The binder covered a patch made of a loop and the helices around it on a putative TetR family transcriptional regulator from Mycobacteriales. Several arginines lie on one side of this patch, with alanines and acidic residues toward the other. Every structure and binding outcome described here was predicted computationally rather than measured.

Target sequence: MPVTVDHEERRTQIIDGVLRLAAREGLRGVSMRAAAASAGVSLRLVQYYFGTKNDLLAATLTELTRRSDSRWRRRIEELGADATPREMIEAYIDEALPTDEESRRFHLVYRDYLTLTLTGDSVERAPFVAGPRDSHRRLTGLLDDARAAGELNSDRDPATEAWHVIALEHGLSTALLLGLHTAESAKSVVDDHLDRLFTHPDRPAPHAVG

Starting minibinder: SKADKIVKPLLAKLKALRKAAKEAIKNGADNEEIDKFIRALNILTRAIKKQVEEHGVDPELEKEVEEEIKKVQEVLRS

The 78-residue binder met the target mainly through its second helix, with some contacts from the third. Each variant carried one substitution and was compared with the parent, meaning the best design up to that point.

## R77Q

The prediction placed R77Q far below the parent. Arg77, near the end of the binder's third helix, had packed against target Glu77 and formed a salt bridge with it. With glutamine, no reliable bound arrangement emerged. Glutamine can hydrogen bond but is shorter and neutral, so losing the charge pair is a likely cause.

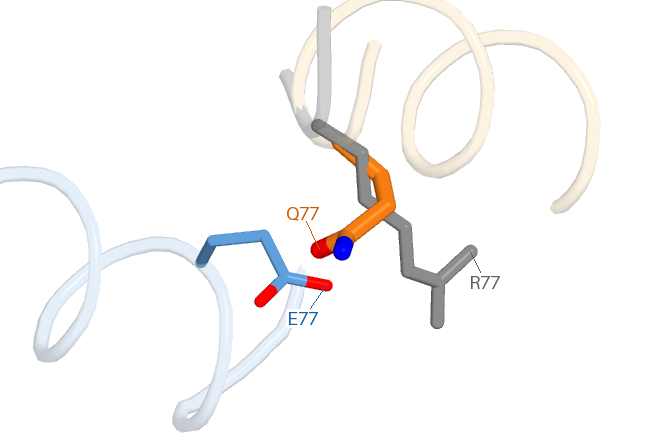
R77Q beside target Glu77, with the variant overlaid on the parent's pose, the old side chain in gray, the new one in orange and the target in blue. Throughout, dashed lines are the polar contacts of just the one model drawn; a bond that most other predictions lack is treated as absent in the text.

## L76G

For L76G, predicted affinity fell sharply. The binder's Leu76 had rested against Ala81 in the target loop, and the glycine variant could not be placed with confidence. Glycine removes that nonpolar surface and favors helices poorly, so the loss may reflect a looser third helix as well as the missing contact.

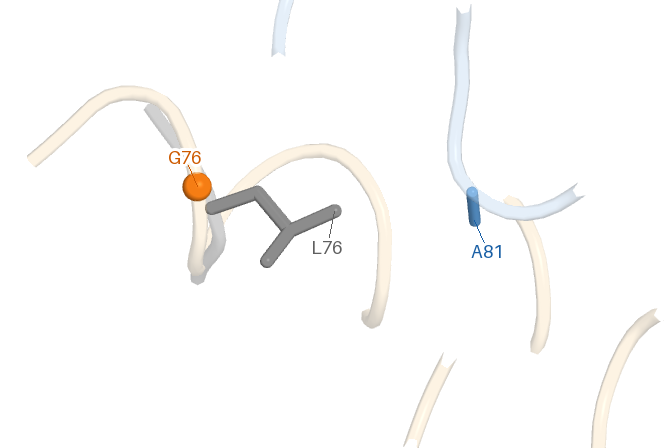
L76G and target Ala81, with the variant overlaid on the parent's pose.

## D35G

With D35G in place, the binder was predicted to do far worse than the parent. Asp35, on the second helix, had formed salt bridges with target Arg73, Arg137 and Arg138. The variant had no convincing binding mode, probably because glycine left this positive cluster without its acidic partner.

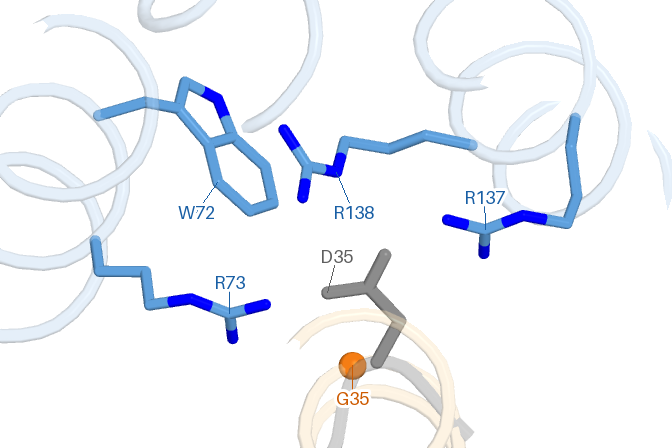
D35G with target Trp72, Arg73, Arg137 and Arg138, the variant overlaid on the parent's pose.

## T45L

Between the parent and T45L, the parent was the better predicted binder by a wide margin. Thr45, on the second helix, had packed against target Ala81 and Asp82. With leucine the complex became uncertain. A longer, wholly nonpolar side chain may fit badly so close to the loop and its aspartate.

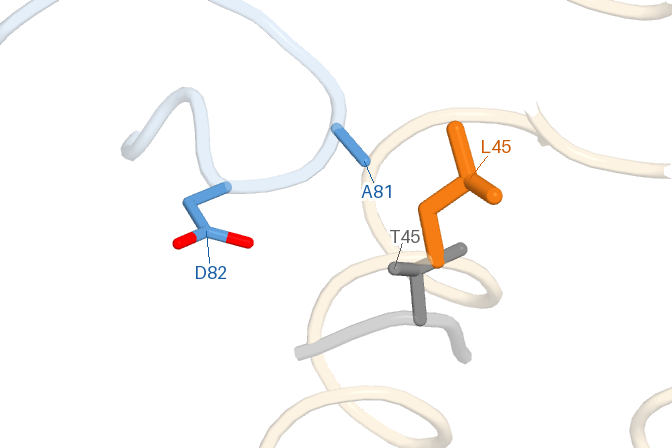
T45L next to target Ala81 and Asp82.

## N42S

N42S strengthened predicted binding and became the new parent. Asn42, on the second helix, had hydrogen bonded to the backbone of target Ala81 and Ala83 and packed against Met88. Serine kept only the bond to Ala83. The lost contacts do not explain a gain, but the smaller side chain may have let the helix sit more comfortably against the loop.

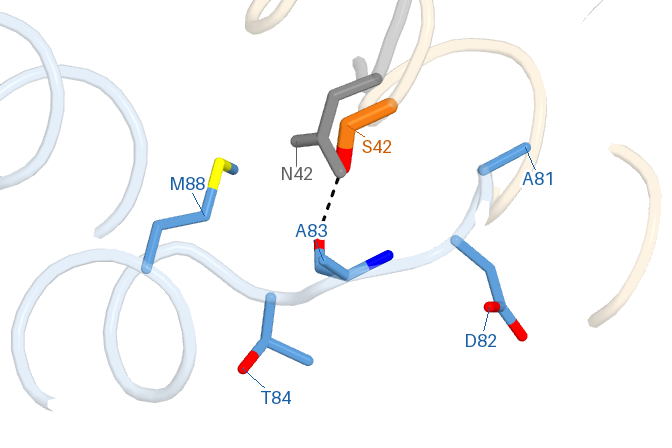
N42S among target Ala81, Asp82, Ala83, Thr84 and Met88.

## R39H

Modelling put R39H well below the N42S parent. From the second helix, Arg39 had hydrogen bonded to the backbone of target Gly141, packed against Gly141, Leu142 and Asp145, and formed a salt bridge with Asp145. Histidine gave no dependable complex. Being shorter and mostly uncharged, it probably could not cover all those roles.

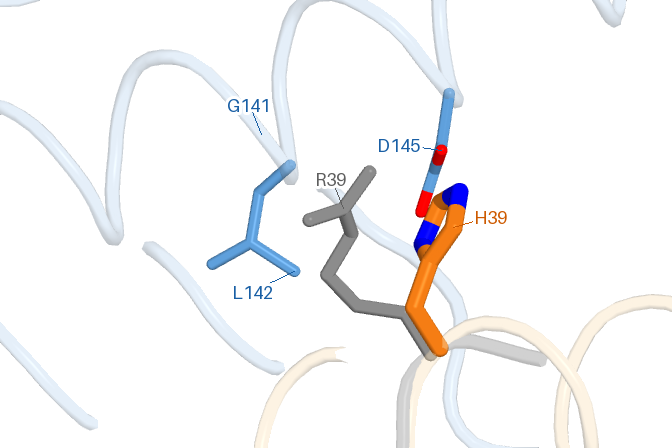
R39H with target Gly141, Leu142 and Asp145, the variant overlaid on the parent's pose.

## I43P

For I43P, predicted affinity stayed about the same, and the parent was kept. The binder's Ile43 had packed against target Asp145, whereas proline made no persistent contact. Binder Leu41 also replaced Val72 and Leu76 against target Ala81. The isoleucine contact therefore seemed dispensable, although the tolerance is surprising because proline usually disrupts a helix.

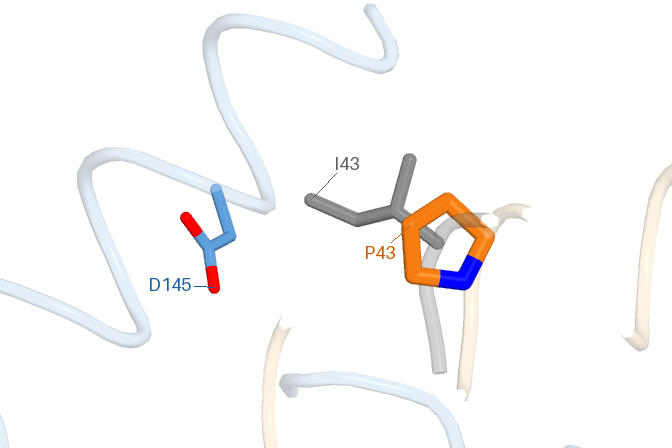
I43P near target Asp145.

## R46M

With R46M, the binder fell far short of the parent in the prediction. Arg46, on the second helix, had packed against target Asp82 and Thr84 and formed a salt bridge with Glu151. The variant bound in a different orientation, with Met46 against target His7. Methionine keeps a long, flexible chain but no charge, which suggests that the charge helped hold the original placement.

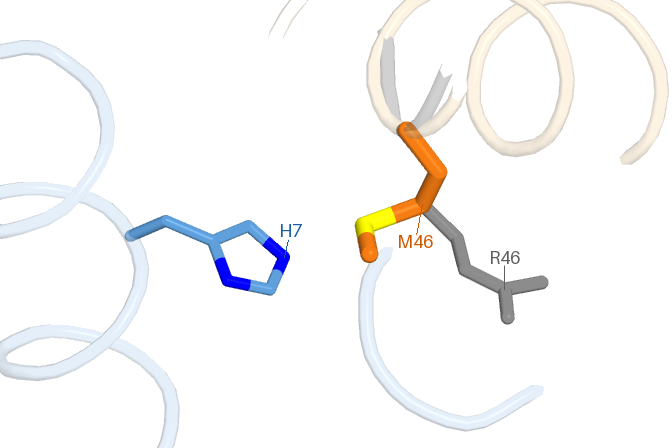
R46M and target His7, with the parent binder overlaid on the variant's pose.

## R39N

Of the parent and R39N, the prediction strongly favored the parent. Asparagine replaced the arginine that had reached the target's Gly141 backbone, Leu142 and Asp145, and no trustworthy complex resulted. As with histidine, a polar side chain was not enough, pointing to a need for length, positive charge or both.

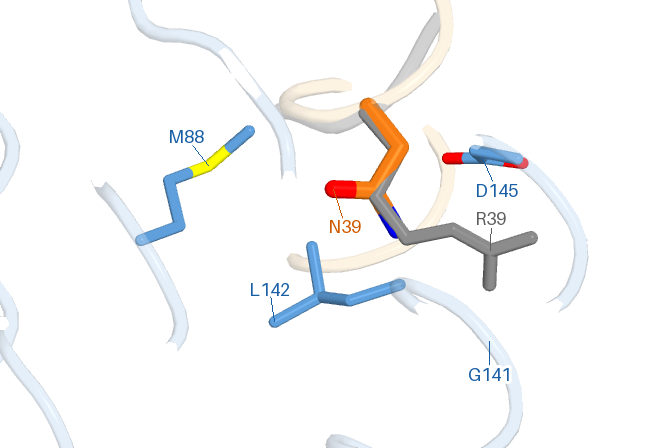
R39N with target Met88, Gly141, Leu142 and Asp145, the variant overlaid on the parent's pose.

## L44I

L44I improved predicted binding and was carried forward with N42S. Neither leucine nor isoleucine at this second-helix position made a lasting target contact. Elsewhere, the backbone of binder Asn31 gained a hydrogen bond to target Arg73, and Leu41 took over from Val72 and Leu76 against target Ala81.

The effect was presumably indirect, with the branched isoleucine adjusting how the binder's helices sat. I43P had produced the same exchange at Ala81 without a gain, so that exchange alone is an unlikely explanation.

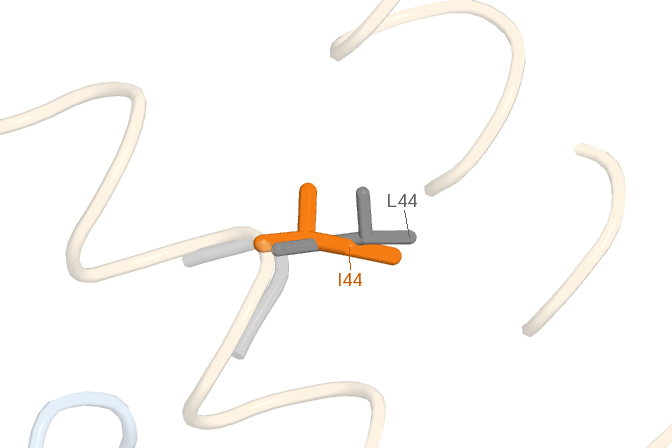
L44I, with no target residue near enough to show.

## K50R

The prediction ranked K50R below the N42S/L44I parent. Neither side chain at this second-helix position held a contact with the target. Binder Leu41 left target Ala81, and Val72 and Leu76 returned to it. The substitution preserved the charge yet partly undid the previous rearrangement, for reasons the contacts do not reveal.

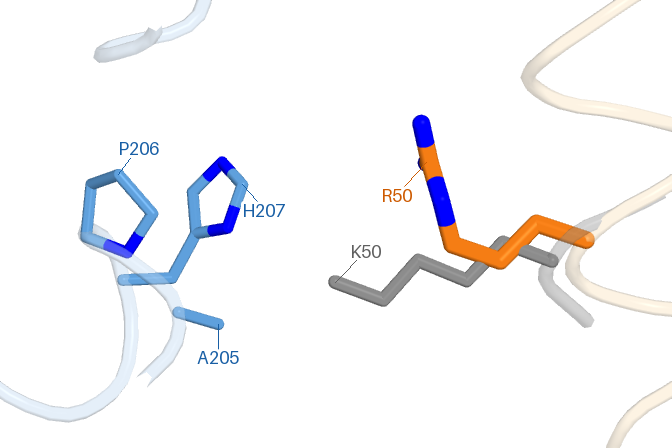
K50R with target Ala205, Pro206 and His207.

## E54H

For E54H, predicted affinity dropped steeply. Position 54, farther along the second helix, had no stable target contact before or after. Binder Arg39 gained packing against target Asp145 and Val72 against Ala81, but the Asn31 bond to Arg73 and the Leu41 contact with Ala81 disappeared. Removing the negative charge may have disturbed the binder itself, though the size of the drop remains unexplained.

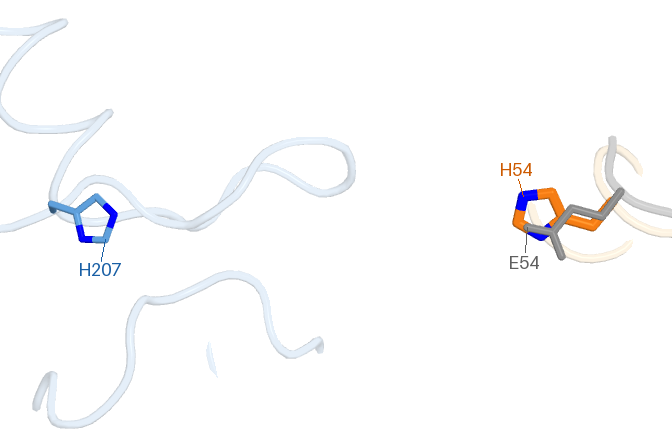
E54H and target His207.

## E60D

With E60D, the binder roughly matched the parent's predicted binding, and the substitution was not kept. Neither residue at this third-helix position engaged the target. Shortening a side chain away from the interface while keeping its charge apparently mattered little.

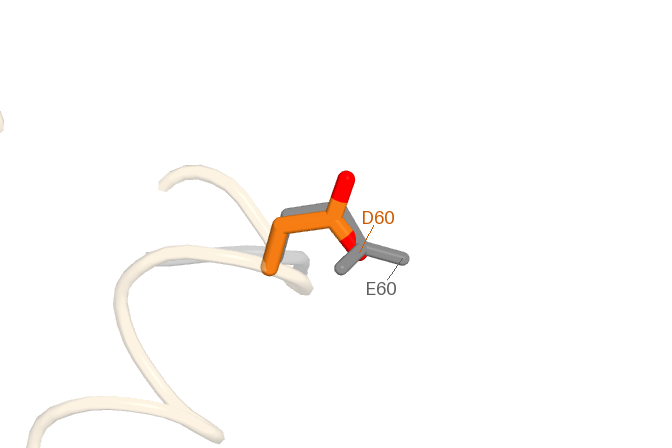
E60D, with no target residue in range of the close-up.

## D35E

Between the parent and D35E, the parent was predicted to bind better. In this parent, Asp35 formed salt bridges with target Arg73 and Arg138. Glutamate kept only the one to Arg138, while packing against that residue and Ile76.

Nearby binder contacts shifted too. Asn31 lost its bond to target Arg73 and packed against Asp69, Glu32 moved from Arg137 to Arg138, Ile38 met Ile76, and Leu41 left Ala81. Keeping the charge cost less than glycine had, but the extra methylene seemed to spoil the fit to Arg73.

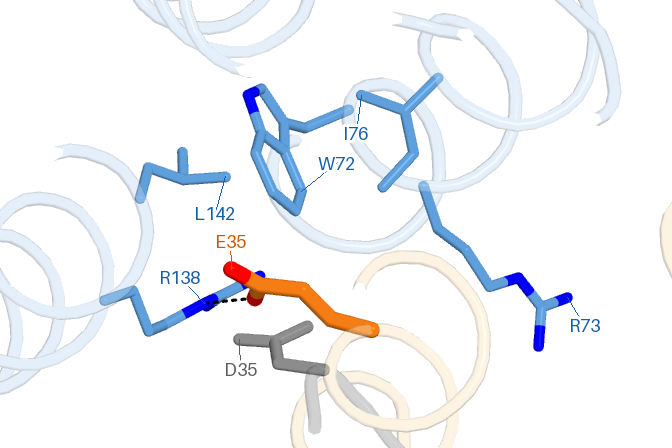
D35E among target Trp72, Arg73, Ile76, Arg138 and Leu142.

## R46Y

R46Y greatly weakened predicted binding. The arginine's contacts with target Asp82, Thr84 and Glu151 were lost, tyrosine found no consistent partner, and the binder settled differently. Both a flexible and an aromatic neutral replacement had now displaced the binder, supporting a role for positive charge between these acidic residues.

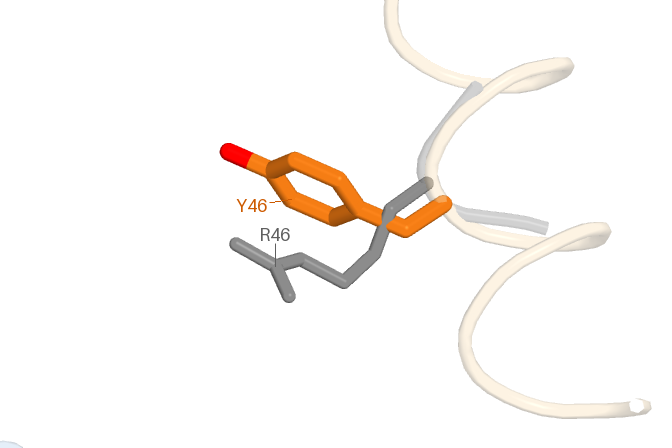
R46Y, with the parent binder overlaid on the variant's pose and no target residue close enough to show.

## I69F

Modelling placed I69F far below the parent. Ile69, on the binder's third helix, had only grazed target Ala81, yet phenylalanine left the complex poorly defined. So slight a contact hardly explains that result. The larger ring may have crowded the loop or the binder's own helices.

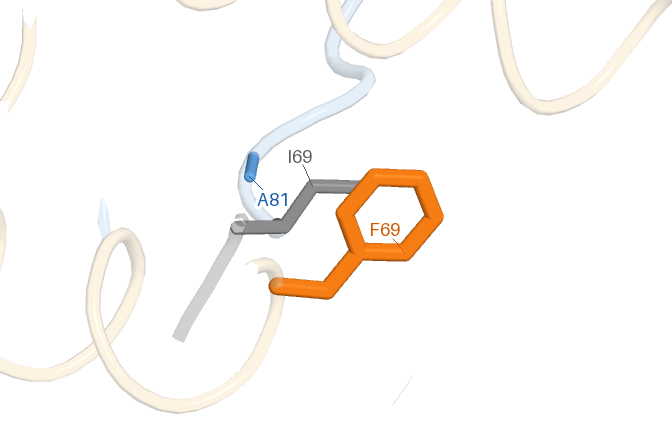
I69F near target Ala81.

## The resulting design

The best design was N42S/L44I, with a confidently modelled interface and far better predicted binding than the starting binder.

Final sequence: SKADKIVKPLLAKLKALRKAAKEAIKNGADNEEIDKFIRALSIITRAIKKQVEEHGVDPELEKEVEEEIKKVQEVLRS

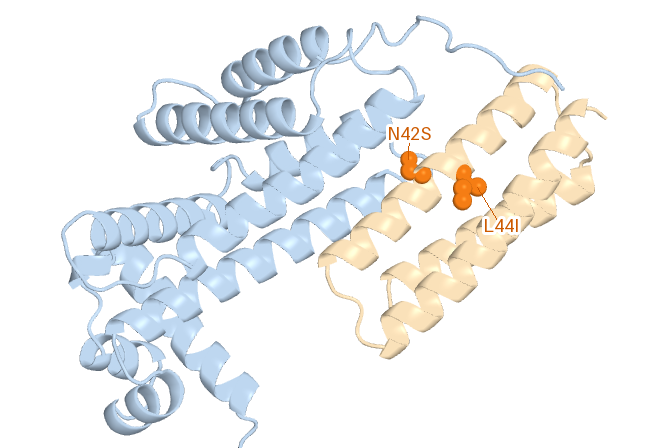
The final complex, with the target in pale blue, the binder in pale orange and the side chains changed from the start as orange spheres.

## What the target asks of a binder

The predictions favored matching each charged part of the target with a side chain of opposite charge and suitable reach. On the binder, that meant a short acid, Asp35, for target Arg73 and Arg138. It also meant arginines at position 39 for Asp145 and the Gly141 backbone, at 46 for Glu151, and at 77 for Glu77. Binder Lys49 paired with target Asp82, and Asn31 bonded to Asp69 and Arg73, though neither was varied.

Against the target loop, the models preferred compact polar residues: Ser42 bonding to the Ala83 backbone and Thr45 lying against Ala81 and Asp82. Behind the interface they favored isoleucine over leucine at binder position 44, with Leu41 resting on target Ala81.

The predictions argued against neutralizing or resizing the tested charge pairs, adding bulk at binder positions 45 or 69, and putting glycine at 35 or 76. Positions 43 and 60 each tolerated the one substitution tried, but the losses at 50 and 54 suggest that a residue is not free to change simply because it makes no target contact.